# Designing a minibinder for a gamma-glutamylcyclotransferase family protein

A surface that mixes aromatic rings, charged side chains and exposed backbone poses a chemical problem: a binder has to cover the nonpolar parts without stripping water from polar groups that it cannot pair with. Here that surface was formed by strands and loops of a gamma-glutamylcyclotransferase family protein from Bacillaceae, and the binder was a helical protein of 71 residues. All structures and binding effects described here were inferred by computation, and none was observed experimentally.

Target sequence: MTTYYVFCYGTLRKNQANHHVLSGAICISEYCWVKGTLFDTKRGYPVLHKIDKLDAVYGELYQVDKAGLHLLDELEGYTSCEANDNLYERMIQTVFTKQGELDAFVYIEGKNQSMCEMYIKSGDWNTYCSQEQ

Starting binder: SSSDEAYFKVVKALFRNVDEMPGVTDSDINEVGFADDEDMERAARRLIEKYLDEDSEAAEEIYEALEEALQ

Structure prediction before any mutation:
């Protein structure tokens, strides 16, 4: 059975609205990070952006099967690497965990999207959401 | 856990300033962030002392992150 690692930094995280989509997944790490910059889209979800800036984003790492990855692609509005209208792109990134580094899928801002409305200084969507209340 | 989220503040501060610390790797920074409280603080302070001016913006960002993480 082929499986995939997926780094989750937003609404898929524990205690967030879409976590239930990961009900069949194995949680590998509850605290890990990737290079990137986190923004609030002001639409109820965050976006990770890869800009020329040293920054880091906190998240969780999951292992999914092919069916699980398909559900995530549907949720994130990703069709294929050739599509021009993906809401998010699914990319391989280095993820840093307590046990070391590994490569995982991460959903980043779609190549033709402009969703980076408000910088999240903490790099942590859950902390940001608790403070915005 | 809340302590792991707090330690991320230190990781982020170190990584944001890594260009000021020649020879420090992403793996070195990750190890600092996953160390125990006393070891994490000691490792971070060693990096500041070795690479940074104590009154630099880089040092101040890392010190602030340490203070927040250890509250």
């Amino acid at each position: 059975m082929t499986t995939y690692y997926v780094f989750c930094y937003g609404t898929l995280r524990k205690n967030q609205a879409n976590h239930h989509v990961l009900s069949g997944a194995i949680c590998i790490s509850e605290y890990c990070w990737v290079k990137g910059t986190l923004f609030d889209t002001k639409r109820g979800y965050p976006v990770l952006h890869k800009i020329d800036k040293l920054d880091a984003v906190y998240g969780e790492l999951y292992q999914v099967d092919k069916a699980g990855l398909h559900l995530l692609d549907e949720l994130e509005g990703y069709t294929s690497c050739e599509a021009n209208d993906n809401l998010y792109e699914r990319m391989i990134q280095t993820v840093f965990t307590k046990q070391g580094e590994l490569d995982a899928f991460v959903y980043i801002e779609g190549k033709n999207q402009s969703m980076c409305e408000m910088y999240i200084k903490s790099g942590d969507w859950n902390t940001y959401c608790s403070q915005e209340q | 856990s809340s302590s792991d989220e707090a330690y991320f503040k230190v990781v982020k501060a170190l990584f944001r300033n890594v260009d000021e610390m020649p020879g420090v790797t992403d793996s070195d920074i990750n190890e600092v962030g996953f160390a125990d409280d006393e070891d994490m603080e000691r490792a971070a302070r060693r990096l500041i002392e070795k690479y940074l001016d104590e009154d630099s913006e880089a040092a101040e960002e890392i010190y602030e992150a340490l203070e927040e993480a250890l509250q």

Each round applied one or more substitutions to the reference, meaning the best binder up to that point. Substitutions were carried forward only when the variant became the new reference.

## The aromatic surface around target Tyr31, Trp33 and Tyr58

Round 1 made p.Phe34Tyr in binder helix 2, where phenylalanine lay against target Tyr31, Thr97 and Lys98. The predicted effect was about neutral, and the reference stood. Tyrosine kept those contacts and added a hydrogen bond to the backbone of target Tyr31. That bond may only have repaid the cost of taking the hydroxyl out of water.

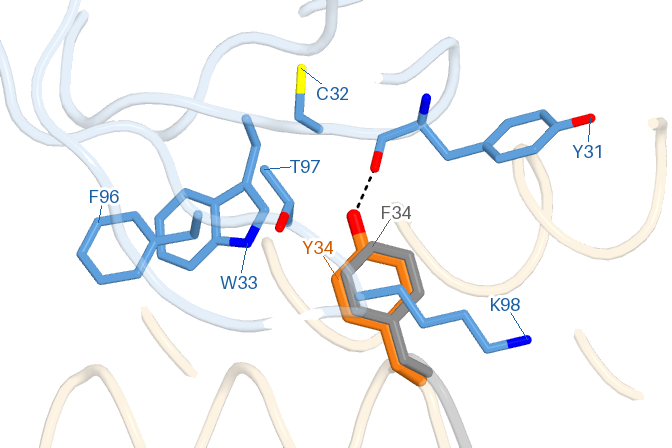
Close-up of p.Phe34Tyr, with the old side chain gray, the new one orange and target residues, including Tyr31, Thr97 and Lys98, blue. Dashes in these pictures mark polar contacts in a single prediction; the description keeps to bonds found in a majority of the models.

Round 2 introduced p.Phe8His in helix 1, replacing a ring nestled among target Trp33, Ala56, Val57, Tyr58 and Gly123. The variant scored far below the reference. It could not be placed reliably on the target, perhaps because the smaller, polar imidazole suited these largely nonpolar surroundings poorly.

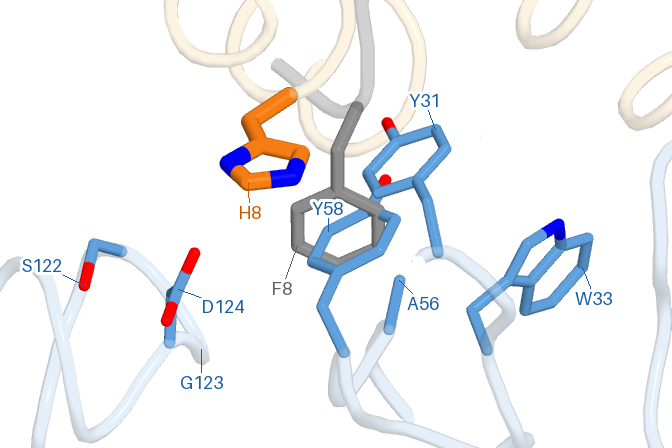
The p.Phe8His substitution beside target Trp33, Ala56 and Tyr58.

In round 3, p.Phe8Ile put a branched aliphatic side chain in place of the same ring, next to target Trp33 and Tyr58. This was computed to be strongly unfavorable, and no dependable binding arrangement emerged. Hydrophobic character alone was apparently not enough.

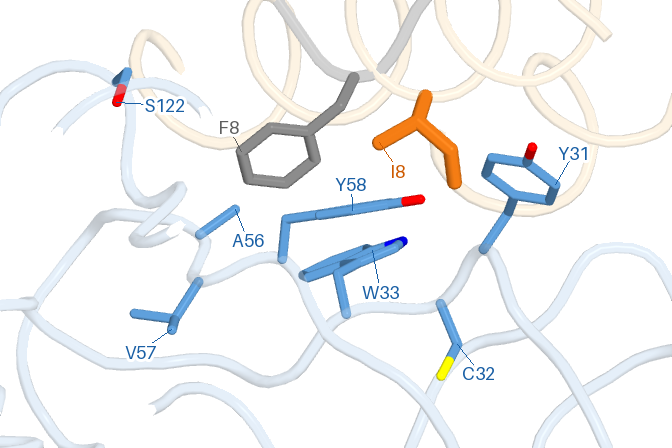
The p.Phe8Ile substitution with target Trp33, Val57 and Tyr58.

Round 4 tested p.Phe8Leu in that same pocket, with the branch point farther from the backbone than in isoleucine. The predicted effect was strongly negative, and the binder's placement was again uncertain. Leucine generally suits helices, so the loss of the broad, flat ring was a likelier cause than a disturbed helix.

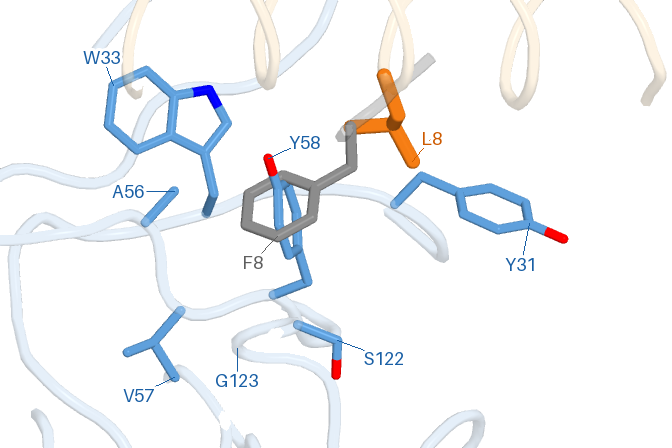
Target Trp33, Ala56 and Tyr58 around p.Phe8Leu.

Round 5 made p.Asp4Ala near the start of helix 1, where aspartate rested on target Tyr31. The variant scored below the reference. Alanine still touched that tyrosine, so the contacts offered no clear explanation. Aspartate often stabilizes the amino-terminal end of a helix, which may have mattered here.

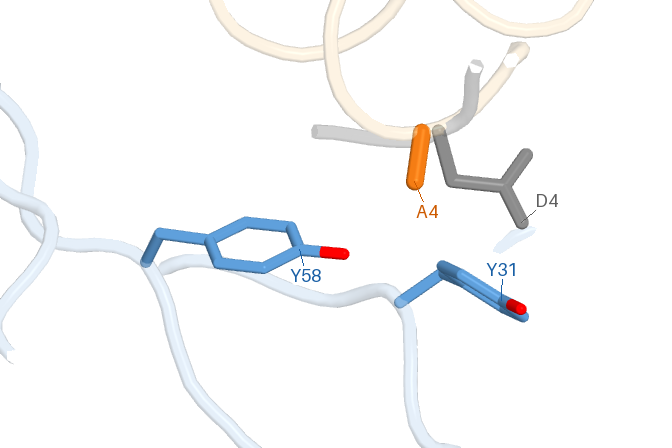
The p.Asp4Ala substitution with target Tyr31 and Tyr58.

## The span from target Phe96 across Trp33 to Leu54

Round 6 introduced p.Asn30Met in helix 2. Asparagine had touched target Phe96 and formed hydrogen bonds with target Trp33 and the Thr97 backbone. The substitution was computed to be favorable, and the variant became the reference. Methionine gave up those bonds and lay along target Phe96, Gly100 and Glu101, while binder Glu5 gained a hydrogen bond to target Thr127. A flexible nonpolar chain probably covered this patch at less cost in lost hydration than an amide did.

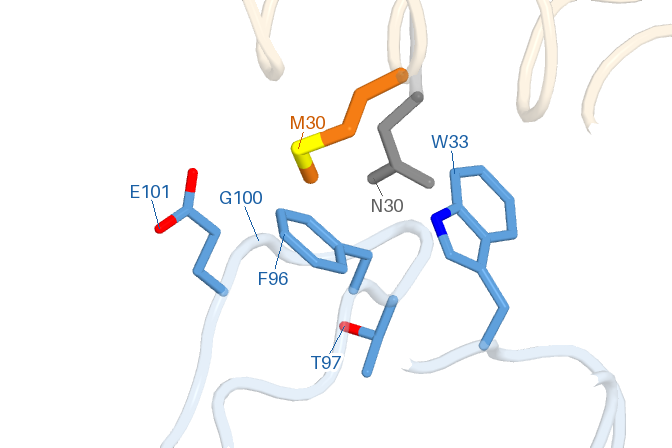
The p.Asn30Met substitution among target Trp33, Phe96, Gly100 and Glu101.

With binder Met30 in place, round 7 made p.Phe8Ala, cutting the ring beside target Trp33 and Tyr58 back to a methyl group. The variant scored far below the reference and yielded no trustworthy model of the complex. Alanine presumably left most of the pocket empty.

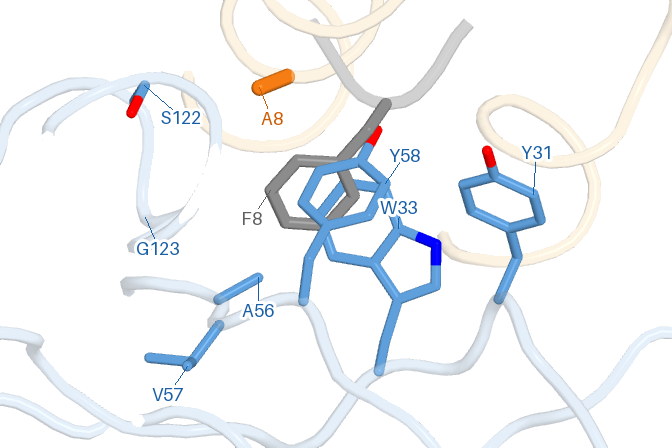
Target Trp33, Val57 and Tyr58 around p.Phe8Ala.

Round 8 tested p.Ile29Trp in helix 2, where isoleucine only grazed target Trp33. The predicted effect was strongly negative. Tryptophan reached target Leu54, but binder Lys12 lost a hydrogen bond to target Tyr119, and binder Arg16 came close to the like-charged target Lys121. Making room for the bulky indole may have unsettled the contacts of helix 1.

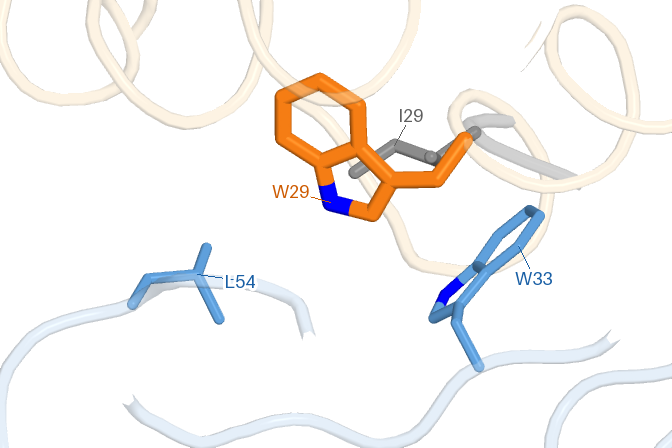
The p.Ile29Trp substitution with target Trp33 and Leu54.

In round 9, p.Phe15Gln replaced a helix 1 ring that covered target Trp33, Lys35, Asp55 and Ala56. It was computed to be highly unfavorable. The binder shifted on the target, its Gln15 touching and hydrogen-bonding to target Tyr58 while its Phe8 lost contact with target Trp33. A nonpolar side chain at position 15 seemed to help hold the helix in register.

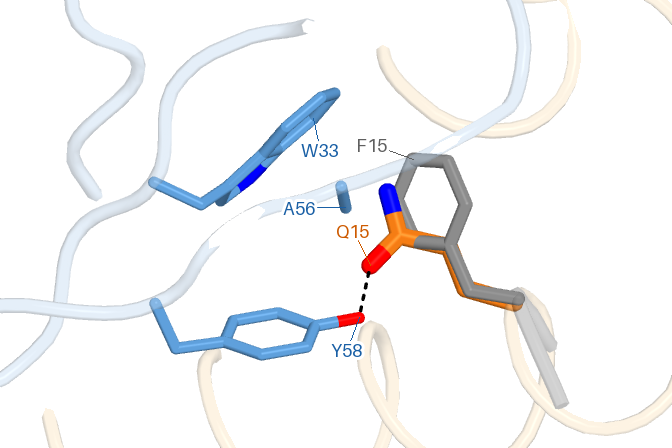
The p.Phe15Gln substitution near target Trp33, Ala56 and Tyr58, with the old binder superimposed on the new pose.

Round 10 made p.Val11Ile, adding a carbon to a helix 1 side chain that sat against target Trp33. The variant scored far below the reference. Isoleucine kept that contact, and binder Lys12 lost its hydrogen bond to target Tyr119. Space over the target's indole may have been tight, though the contacts did not account for so large an effect.

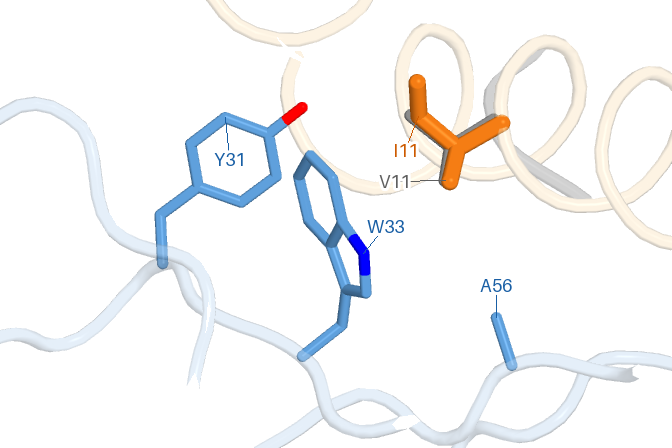
Target Tyr31, Trp33 and Ala56 around p.Val11Ile.

Round 11 introduced p.Phe34Leu in helix 2, where the ring now met target Tyr31, Trp33, Phe96, Thr97 and Lys98. A large negative effect was predicted. Leucine retained all these partners except Phe96, and the bond from binder Lys12 to target Tyr119 disappeared. Since tyrosine had been tolerated, the position appeared to need the reach and flat face of an aromatic ring.

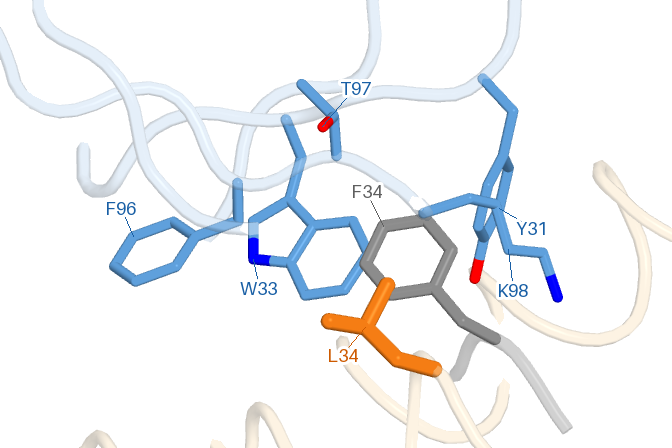
The p.Phe34Leu substitution among target Tyr31, Trp33, Phe96 and Lys98.

In round 12, p.Phe15Pro removed the ring lying over target Trp33, Lys35, Asp55 and Ala56. This was computed to be strongly unfavorable, with no reliable placement of the binder. Proline lacks the backbone amide hydrogen that helical bonding requires, so it probably distorted helix 1.

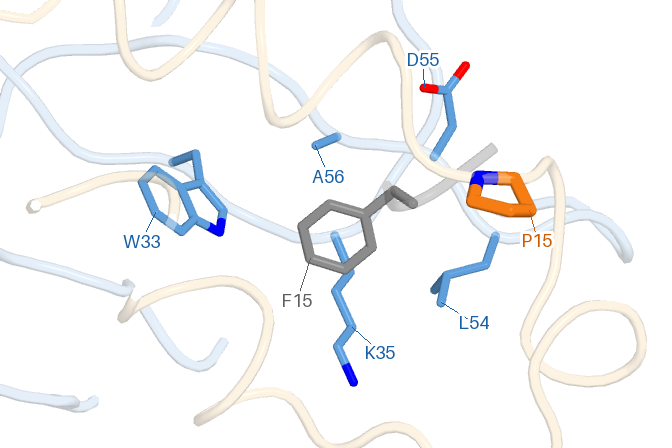
The p.Phe15Pro variant superimposed on the earlier design's pose, beside target Trp33, Lys35 and Asp55.

## The polar edge at target Asp55 and Lys121

Round 13 combined p.Lys12Gln/p.Met40Arg. In helix 1, lysine had formed a salt bridge with target Asp55, hydrogen-bonded to target Tyr119 and the Lys121 backbone, and touched target Ser122. The methionine, in helix 3, had no steady contact with the target. The pair scored above the reference, and both substitutions were carried forward.

Binder Gln12 hydrogen-bonded to target Asp55 and to the backbone of target Ala56 and Lys121, whereas binder Arg40 merely brushed target Tyr31. Binder Arg16 took over the salt bridge to Asp55 and also bonded to the Lys121 backbone. A neutral amide, able to both donate and accept hydrogen bonds, may have let this arginine approach, but neither substitution was tested alone and neither could be given the credit.

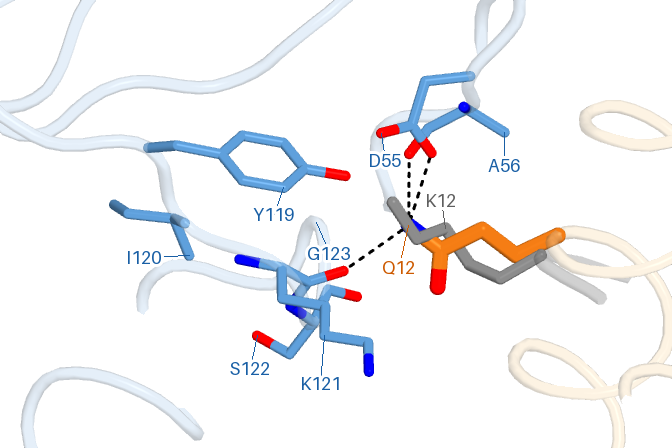
The p.Lys12Gln substitution with target Asp55, Ala56, Tyr119 and Lys121.

Round 14 made p.Phe15Leu/p.Arg16Trp in helix 1. Phenylalanine had touched target Trp33, Lys35 and Ala56, while arginine had paired with target Asp55 and bonded to target Tyr119 and the Lys121 backbone. The predicted effect was negative. Leucine reached only Ala56, and tryptophan lay against Asp55 and Lys121 with a hydrogen bond to the aspartate. Losing the salt bridge was a plausible cause, although the leucine's share could not be separated.

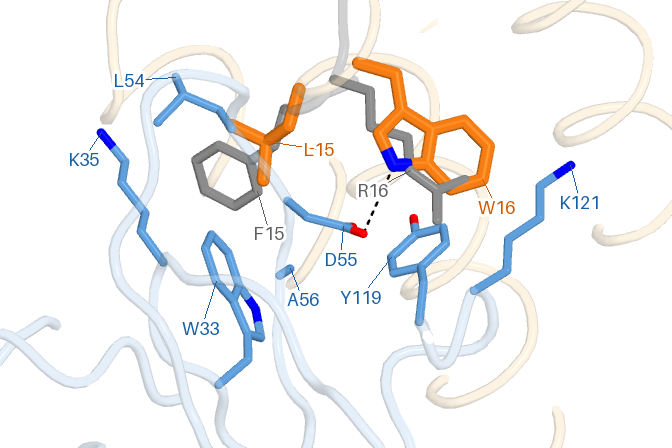
The p.Phe15Leu/p.Arg16Trp pair near target Trp33, Asp55, Ala56 and Lys121.

Round 15 tested p.Phe15Val, again replacing the ring that touched target Trp33, Lys35 and Ala56. The predicted effect was positive, and the variant became the reference. Valine settled against target Leu54 and Asp55, while binder Phe8 gained contact with target Tyr31 and binder Met30 with target Trp33. A compact nonpolar group may have let both helices seat more closely, without the polarity of glutamine or the backbone strain of proline.

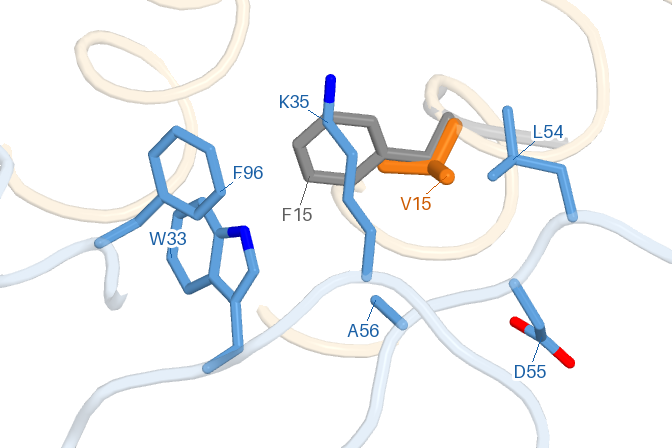
Target Trp33, Leu54 and Asp55 around p.Phe15Val.

## The pocket beside target Tyr58 and the rim at target Lys35

In round 16, p.Phe8Arg replaced a ring now surrounded by target Tyr31, Trp33, Ala56, Val57, Tyr58 and Gly123. The variant scored far below the reference. Arginine kept contact with Tyr58, made a backbone hydrogen bond to it, and formed a salt bridge with target Asp124 and a hydrogen bond with target Thr127. These polar gains apparently could not make up for leaving most of the pocket, and binder Gln12 also lost its bond to target Asp55.

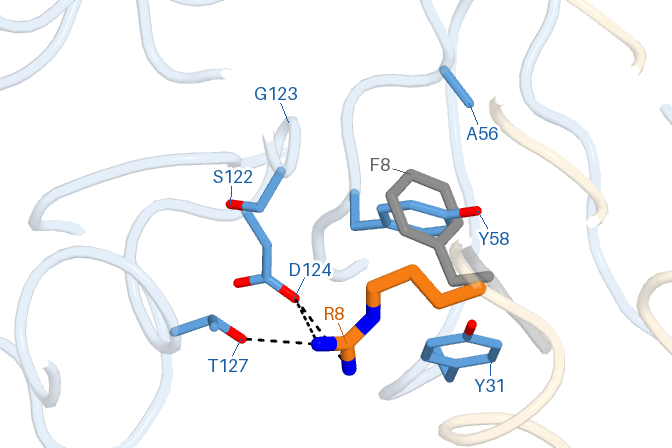
The p.Phe8Arg substitution with target Tyr58, Asp124 and Thr127.

Round 17 repeated p.Phe8Ala, removing the ring from that same pocket in the current reference. It was computed to be unfavorable, though by a smaller margin than in round 7. Alanine retained only target Tyr58, through packing and a backbone hydrogen bond. The substitutions adopted since then may have helped the binder stay in place without making the ring dispensable.

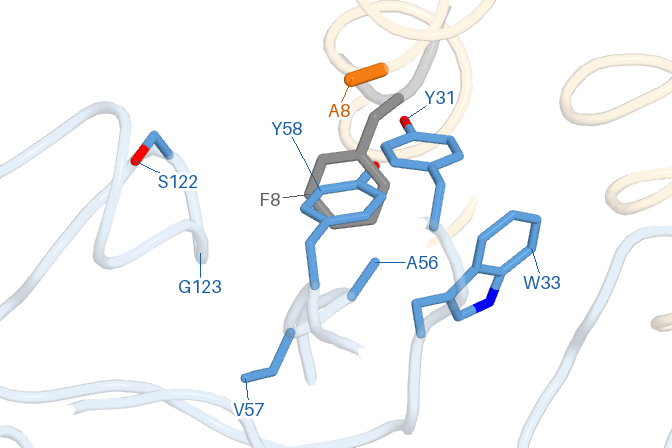
The p.Phe8Ala substitution beside target Tyr31, Trp33 and Tyr58.

Round 18 introduced p.Phe8Met, exchanging the ring amid target Tyr31, Trp33 and Tyr58 for a flexible thioether chain. The predicted effect was strongly negative. Methionine touched Tyr31 and Tyr58 but missed target Trp33, Ala56, Val57 and Gly123, suggesting that it could not reproduce the ring's shape. The contacts did not explain why it cost more than alanine had in round 17.

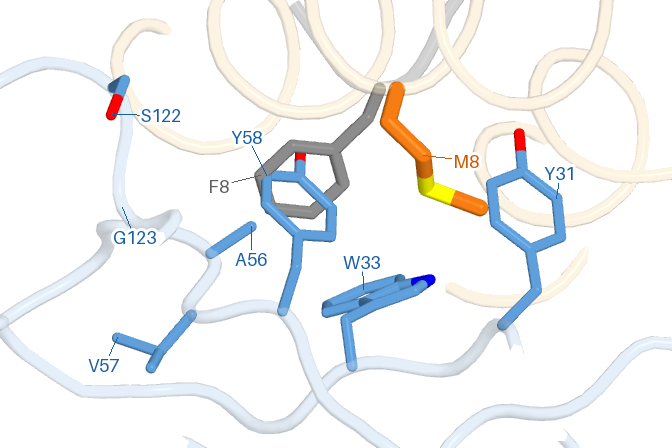
Target Tyr31, Trp33 and Tyr58 around p.Phe8Met.

Round 19 combined p.Phe8Tyr/p.Asp26Gln. Phenylalanine had filled the pocket beside target Tyr58, and the helix 2 aspartate had formed a salt bridge with target Lys35 while touching target Phe96, close to the like-charged target Glu101. The pair scored far below the reference, and the binding geometry was left unresolved. The added hydroxyl may have crowded the pocket, the lost salt bridge may have mattered, or both.

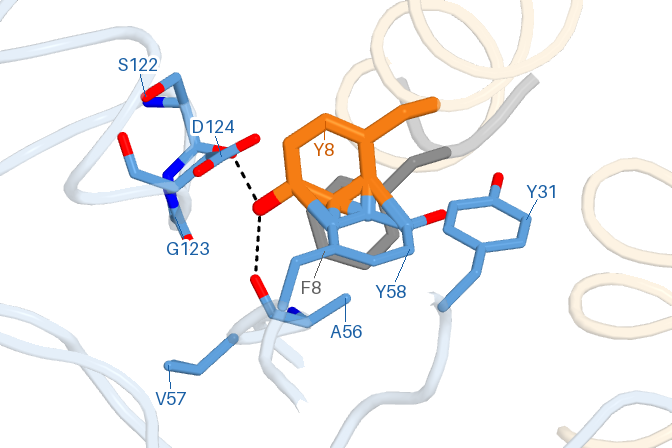
The p.Phe8Tyr substitution with target Ala56, Val57, Tyr58 and Gly123.

## The whole interface

The best design was the one from round 15, which carried p.Lys12Gln/p.Phe15Val/p.Asn30Met/p.Met40Arg. It scored far above the starting binder, and its interface was predicted with confidence.

Final binder: SSSDEAYFKVVQALVRNVDEMPGVTDSDIMEVGFADDEDRERAARRLIEKYLDEDSEAAEEIYEALEEALQ

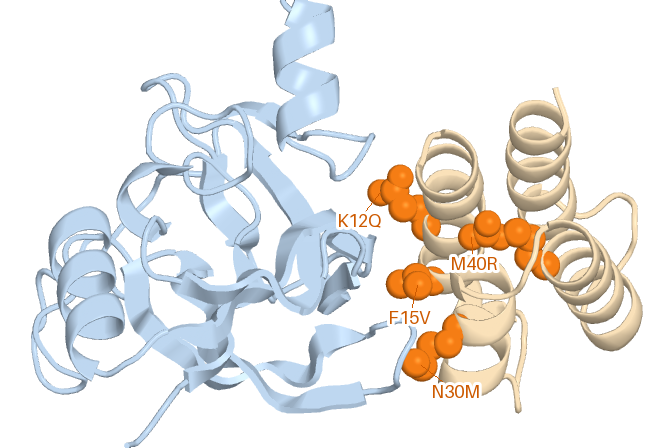
The final complex, with the target pale blue, the binder pale orange and the side chains that differ from the start shown as orange spheres.

The predictions favored a closely fitted nonpolar core over target Tyr31, Trp33, Tyr58 and Phe96. On the binder, this meant phenylalanine at position 8, where every tested replacement scored lower, and an aromatic ring at position 34, either phenylalanine or tyrosine. Valine was preferred to isoleucine at position 11, methionine to asparagine at position 30, and compact valine to phenylalanine at position 15.

Around that core, the favored design used polar side chains. Binder Gln12, adopted together with Arg40, joined binder Arg16 in engaging target Asp55 and nearby backbone. Binder Asp4 stayed against target Tyr31, and binder Asp26, never changed on its own, paired with target Lys35.

The predictions argued against added bulk at binder positions 11 and 29, glutamine or proline at position 15, and alanine at position 4. Above all, they argued against giving up the ring at position 8, even in exchange for a new salt bridge and hydrogen bonds.